Researcher: The target is the protein component of ribonuclease P from Bacteroidota, part of the enzyme that trims precursor tRNA.

Its sequence is: MRKHPSSRIDAFSFPMIQRVESFKKDERLCGVRAVSELFREGRTLNVGSLRVIYRIMPAGNDLKPARVLVSVPKRHFKRAVDRNLVRRRIREAWRRNREPFLVILKERDKRADIALIWTDNMIRPYDITEKTVIKVITRLSGLKY

The starting minibinder is: QSFLERLKGLTPEQSKKAKRTYKIFQEAFEEWKKKGKFQDKEAEQDFIEIAEETIKRELFYNQ

This is the structural model for those sequences.
């Protein structure tokens, strides 16, 4: 008795990357001190369906250049599955596109704490969500710091 | 009903931490509001939701 090999090879190209649905622990903005300081000291940008609160700080030893939290408010989506879908799309779009911004932060000896808040009451296709995230990254990369 | 009153089953240590962390976010909220940084009431609600989720994670998930 023999198992058949899979005839669908394209499924193996990317299926094992679980990072699409979550950030690594040191890339996630969390904790009362960090989040409260983001609100005390942070600045705001609005780009399409994202409100962005950000704080640029001096780099530290062993700190990642950017930490991000993603919020999809319950007032927009009553079902958790819908909120989780939007969060995952935003996180994936950030992970895929953030590197130019991380390079700039490293070059300037800086780090950033960032909240990305979804302000729309509609789920958008991934490519639209990604376009919005890229615009956020472009705006953040253009800041003077 | 206030966020702190809605939390149930806290140990004395968790209750003390909840009160301290809640006050930290209350102060941050008032500073943000004083600086005119909330665009609208929805931005205030979004702040509150993030703060409450952060406190709950601190109390129950030891982040």

What is the site like?

Modeller: It is a hydrophobic patch, including the target's V32, V35, F39, L69 and I117, bordered by its positively charged R40, R51, K74 and R75. The binder covers it with two helices joined by a loop. All structures and binding effects here are computed, and none has been tested experimentally. Each design is compared with the best design so far, initially the starting one.

Researcher: I only have budget for designs that improve binding. Does A28S+K37F+T54K qualify?

Modeller: It doesn't; predicted binding falls sharply. In helix 1, S28 loses alanine's contact with the target's R40, and in the loop F37 trades a backbone hydrogen bond to target G42 for packing on R40. In helix 2, T54 fits against the target's G31, V32 and V35, whereas K54 loses G31 and the binder shifts. A long, charged side chain probably suits that spot poorly.

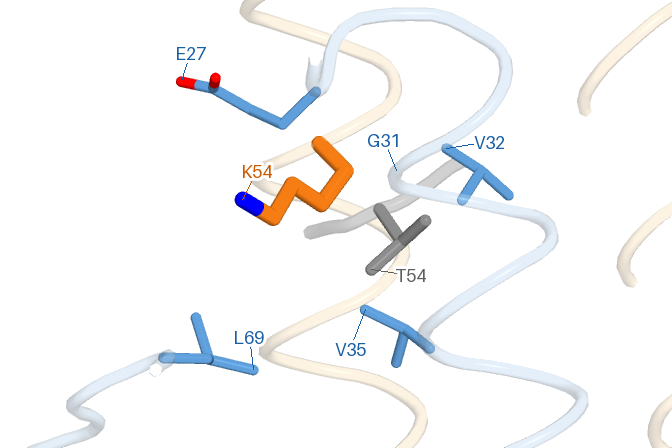
T54K near target G31, V32 and V35, with the old side chain gray, the new one orange and target residues blue. Only one of the repeated predictions is pictured each time, with dashes for its possible hydrogen bonds; a bond that most other predictions lack is treated as absent in the text.

Researcher: Does K35D+E42Y+T54N improve binding, or is it a liability?

Modeller: It's a major predicted liability. Position 35, in helix 1, only grazes the target either way. Y42, in helix 2, still lies against target R75 but cannot keep the salt bridge. The more polar N54 loses both target valines, hinting that threonine's methyl group matters.

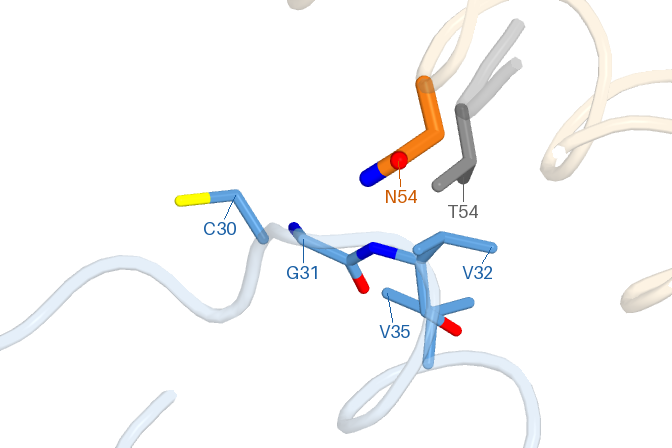
T54N beside target G31, V32 and V35.

Researcher: Is I24H+W32F+E49L likely to harm binding?

Modeller: Yes, the predicted harm is large. In helix 1, H24 nearly loses isoleucine's contact with target V32, while F32 keeps target F39 and exchanges G42 for R40. In helix 2, L49 retains target P73 but gives up both packing and a backbone hydrogen bond with K74. Leucine's side chain cannot form such a bond.

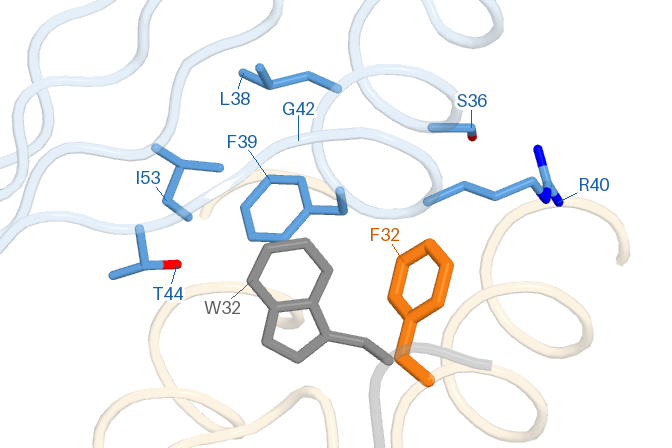
W32F near target F39, R40 and G42.

Researcher: What does Q39A+A43Y+Q63F do to binding?

Modeller: Decline, by prediction. Alanine removes the loop's Q39 hydrogen bonds to the target's N46 and R51. Y43, in helix 2, adds packing on target R51 and I53, apparently without compensating. F63, at the tail, finds no lasting contact.

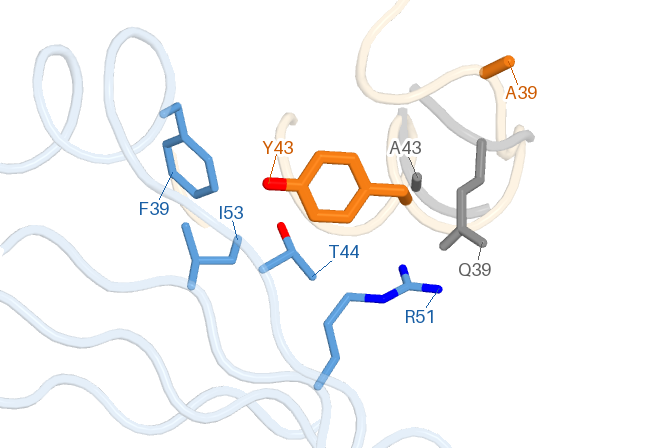
A43Y and Q39A near target R51 and I53, with the old binder laid onto the new pose.

Researcher: Does E42R+E49D+R57L earn a place in my budget?

Modeller: It doesn't; predicted binding goes down. R42 replaces the salt bridge to target R75 with a backbone hydrogen bond. The shorter D49 pairs with R75 but leaves the target's P73 and K74. That loss may outweigh the new contact between L57, in helix 2, and target M16.

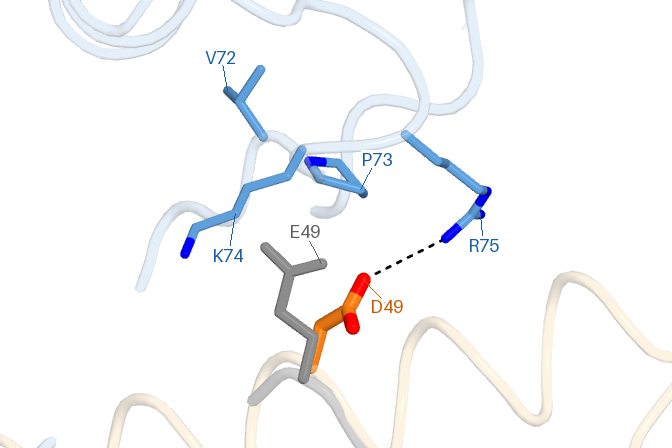
E49D beside target P73, K74 and R75.

Researcher: Is E27W+A43K+R57D an improvement or a liability?

Modeller: A serious liability in the model. W27, in helix 1, loses the salt bridge to target R40, while D57 gains one to target R28. K43 hydrogen-bonds to target T44 but places a positive charge against R51, which is probably unfavorable. The binder shifts, and its Q39 loses both hydrogen bonds.

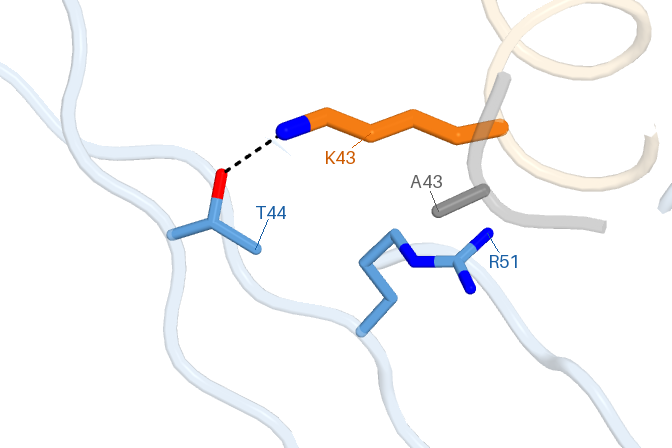
A43K beside target T44 and R51.

Researcher: Would E27Q+Q39Y+E58V be harmful?

Modeller: Yes, it is predicted to weaken binding. Neutral Q27 cannot keep the salt bridge to target R40, and Y39 loses glutamine's hydrogen bonds. V58, in helix 2, touches target V32 just as glutamate does, so the mutations give up polar contacts for little return.

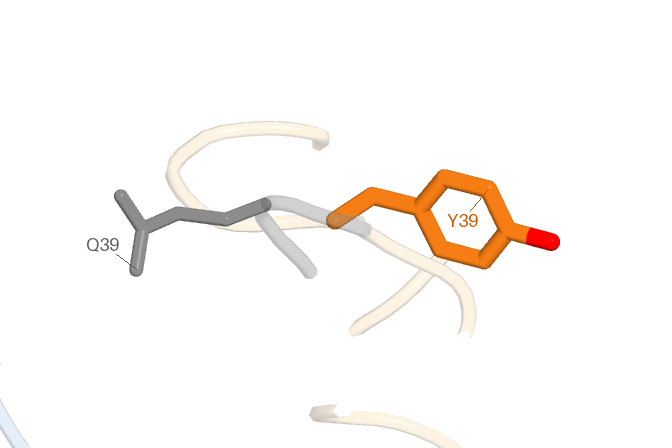
Q39Y, with the old binder laid onto the new pose and no target residue close enough to draw.

Researcher: Give me a verdict on D40V+Q45R+I50V.

Modeller: Decline, in predicted binding. V40 removes the loop's salt bridge to target R51, and R45, in helix 2, brings like charge up to target R75. On that helix I50 reaches the target's F39, L69, S71 and I117; valine, one carbon smaller, reaches only the first two. Any of the three could contribute.

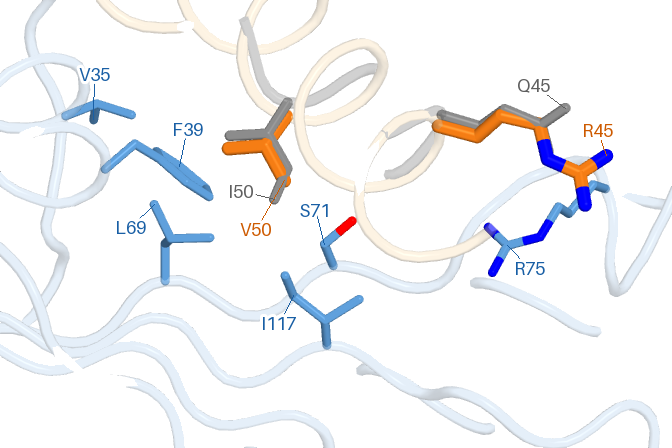
I50V and Q45R near target F39, L69, R75 and I117.

Researcher: Is E27Q+I50Y+E53W worth funding as an improvement?

Modeller: No; it is predicted to be far worse, and the model finds no reliable binding arrangement. The mutations remove the acids paired with the target's R40 and K74 and put a bulky, polar ring at position 50. Crowding is plausible, but the new contacts cannot be trusted.

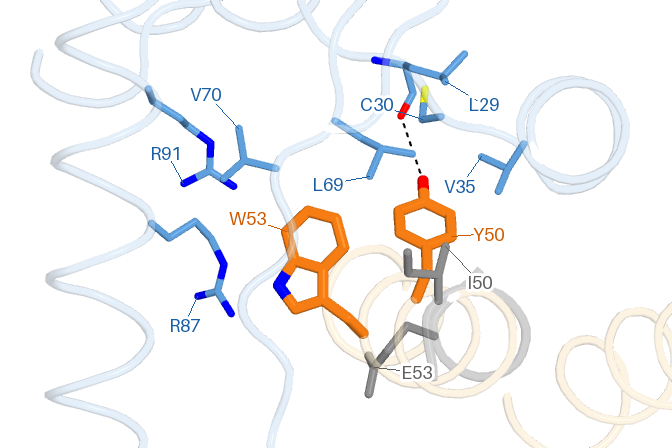
I50Y and E53W with target V35, L69 and R87.

Researcher: Does D40Q+I50Y+E53A help or hurt?

Modeller: It hurts badly in the prediction, again without a dependable placement. The acids facing the target's R51 and K74 are gone. Both tyrosine designs also lose E53 in helix 2, so I cannot separate that loss from a poor fit at position 50.

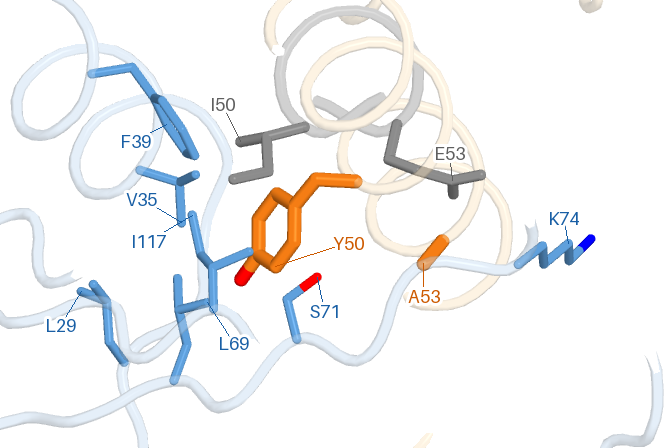
I50Y and E53A with target F39, L69, K74 and I117.

Researcher: Is W32A+A43E+E58A likely to do harm?

Modeller: No, it is predicted to be beneficial, and it becomes the best design so far. A32 and A58 surrender most of their packing on the target's F39 and V32, respectively. But E43 forms a salt bridge with target R51, which alanine hardly reaches, and binder K35 pairs with target E41. I suspect the acid at 43 helps, though it isn't tested alone. Q39 loses its hydrogen bonds here too, so they appear dispensable.

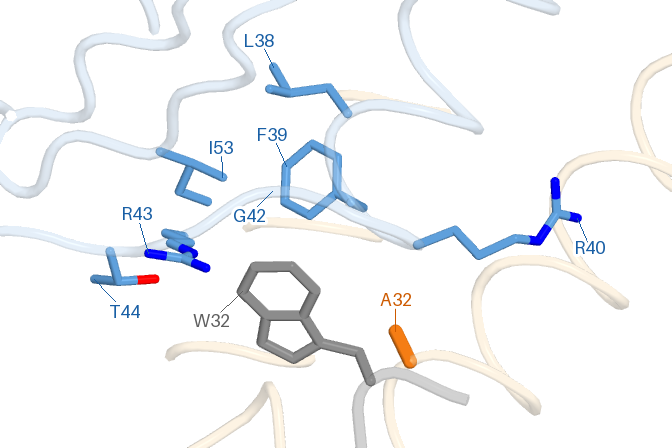
W32A near target F39 and G42.

Researcher: Building on that, what is the verdict on K35N+E49G+Y61R?

Modeller: Decline, as modelled. N35 loses the salt bridge to target E41 and a hydrogen bond to the backbone of R40. G49 abandons the target's P73 and K74, and glycine may also loosen helix 2. Position 61, near that helix's end, makes no lasting contact either way.

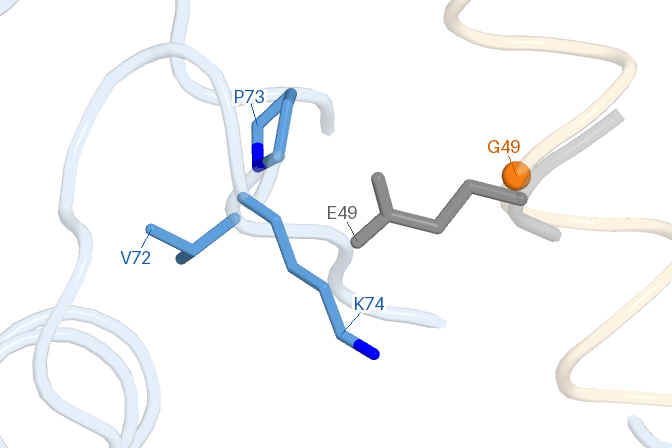
E49G beside target P73 and K74.

Researcher: Does E42R+E43D+F47I qualify for my budget?

Modeller: It doesn't; predicted binding is about flat. D43 preserves the salt bridge to target R51. I47, in helix 2, keeps phenylalanine's contact with target F39 and adds I53. R42 puts like charge beside target R75, so either that matters little or the extra packing offsets it.

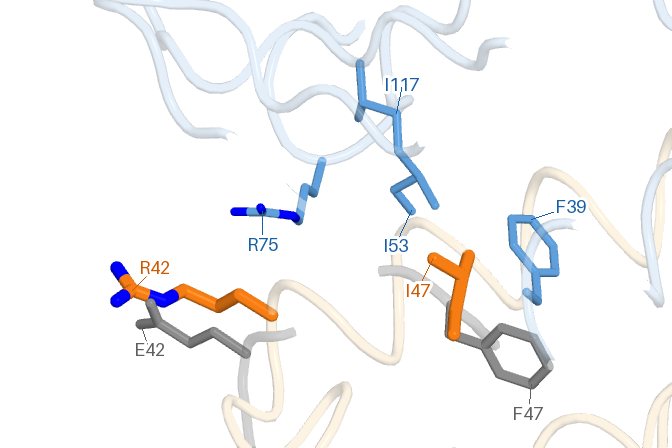
F47I and E42R near target F39, I53 and R75.

Researcher: Is K35R+E42F+Y61K a gain or a liability?

Modeller: Neither; it's predicted to be roughly neutral. R35 reproduces lysine's bonds to the target's R40 and E41, and K61 makes no lasting contact. F42 rests on target R75 without a salt bridge, further suggesting that this charge pair is optional.

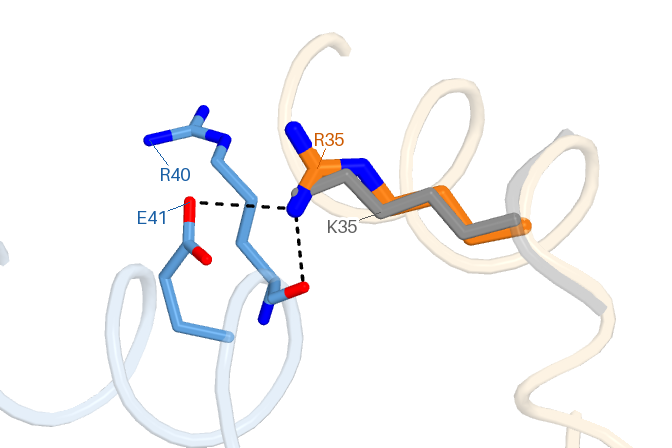
K35R beside target R40 and E41.

Researcher: Should I expect harm from F38W+E42R+I50H?

Modeller: Yes, severe harm is predicted, with no credible docked arrangement. The loop's F38, which only brushes target F39, becomes bulkier, and H50 substitutes a polar ring for isoleucine at the hydrophobic patch. Since R42 also appears in a neutral design, I suspect the other mutations, especially I50H.

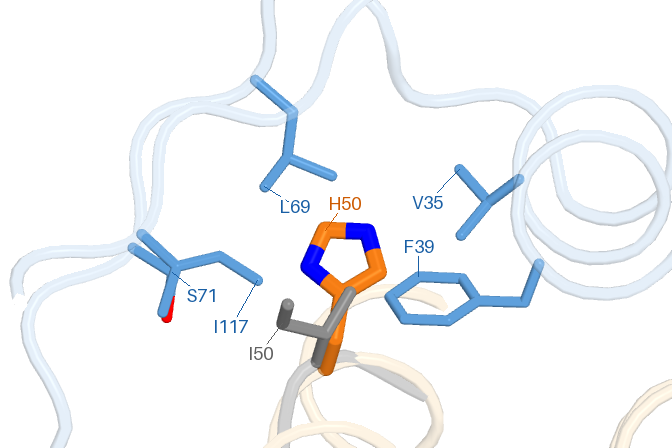
I50H near target F39, L69 and I117, with the variant laid onto the earlier design's pose.

Researcher: How would you sum up A32R+F47V+K56V?

Modeller: Improvement, by prediction, making this the best design so far. Where alanine scarcely touches, R32 packs on target F39 and hydrogen-bonds to T44 and to the backbones of F39 and G42. Arginine offers both reach and several hydrogen-bond donors. V47 keeps target F39, while V56, in helix 2, finds a hydrophobic partner in target F14, where lysine has no lasting contact. The binder also shifts, so the credit belongs to the combination.

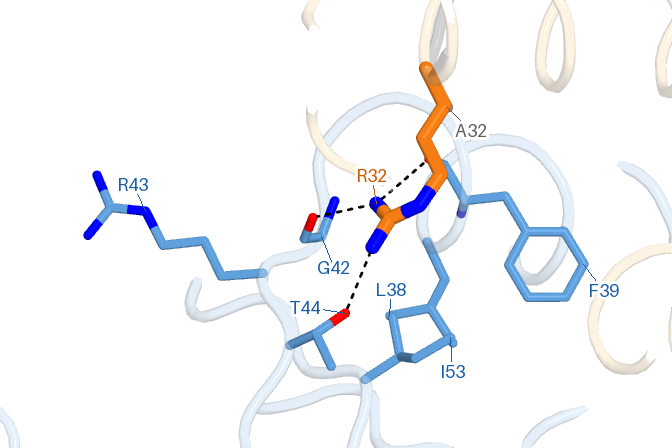
A32R near target F39, G42 and T44, with the old binder laid onto the new pose.

Researcher: With those mutations kept, does K35E+E42I+F60Y merit the budget?

Modeller: It doesn't; computed binding drops steeply. E35 loses a marginal contact with target R40, and I42 moves from target R75 to F39 and I53. Y60, late in helix 2, loses phenylalanine's packing on the target's D10 and A11. As the binder shifts, its R32 loses its packing on target F39 and its bond to T44, which may explain much of the drop.

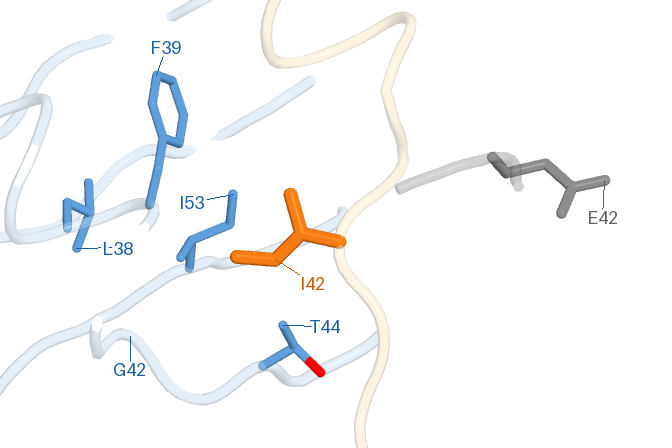
E42I near target F39 and I53, with the old binder laid onto the new pose.

Researcher: Is F25Y+A28P+D40Q an asset or a liability?

Modeller: A large predicted liability, though the mutated residues' contacts hardly explain it. Y25, in helix 1, keeps the target's V32, V35, S36 and F39, and P28 keeps S36 and adds R40. Q40 reduces the salt bridge with target R51 to a hydrogen bond. Proline may distort the helix, or tyrosine's hydroxyl may be awkward to bury; binder T54 also loses part of its packing.

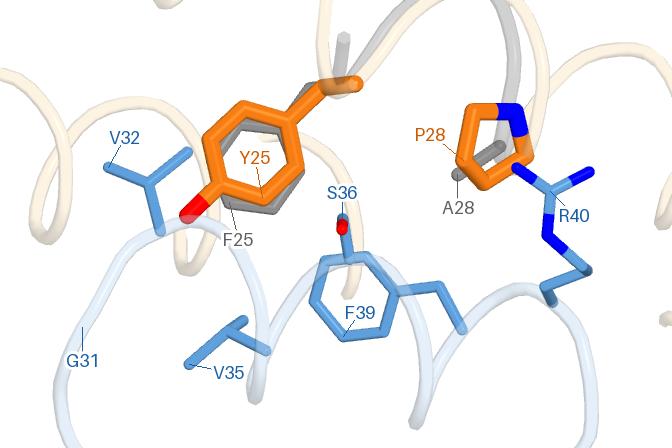
F25Y and A28P against target V32, V35, S36, F39 and R40.

Researcher: Is D40W+D46W+I50L likely to be harmful?

Modeller: Yes, very harmful by prediction. W40 and W46, the latter in helix 2, make packing contacts but remove salt bridges to the target's R51 and R75. L50 keeps target L69 and gains V35, but loses F39, S71 and I117. Binder E43 loses packing too. Added bulk seems a poor substitute for matching charge and shape.

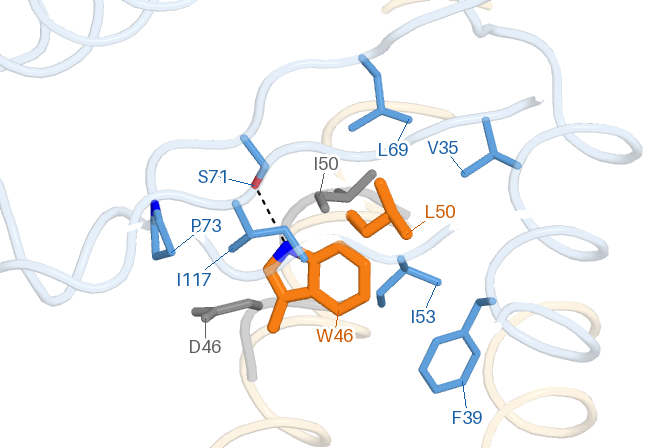
D46W and I50L near target F39, L69, S71 and I117.

Researcher: Which design is best overall?

Modeller: The one carrying W32R+A43E+F47V+K56V+E58A. It is predicted to bind far better than the start, with a confidently modelled interface.

Its sequence is: QSFLERLKGLTPEQSKKAKRTYKIFQEAFEERKKKGKFQDKEEEQDVIEIAEETIVRALFYNQ

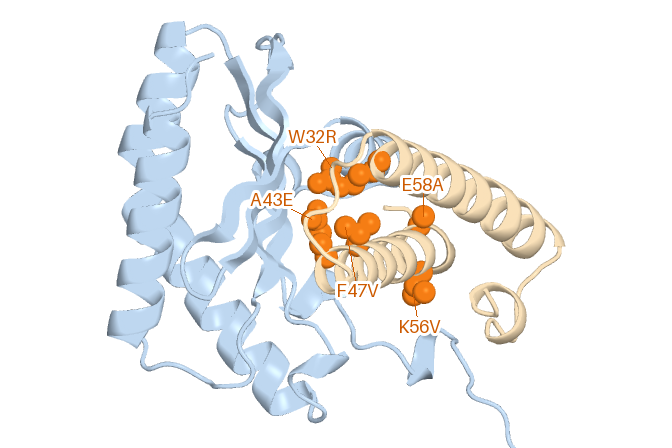
The final complex, with the target pale blue, the binder pale orange and side chains that differ from the start as orange spheres.

Researcher: What does this target want from a binder?

Modeller: The predictions favor a closely fitted hydrophobic center, with binder F25, V47, I50 and T54 covering the patch around the target's V32, V35 and F39. Every design replacing I50 or T54 fares worse, though always with other mutations present.

Around that center, they favor binder acids at 40 and 43 for target R51, D46 for target R75, and E49 against target P73 and K74. The best design adds a long hydrogen-bond donor, R32, and hydrophobic contacts from V56 and F60 to the target's N-terminal region. Binder position 42 tolerates some variety.

The predictions argue against rings at binder position 50, lysine or asparagine at 54, positive charge at 43, proline within helix 1, and trading the acids at 40 and 46 for bulk. Since mutations come in groups, each of these preferences is an inference.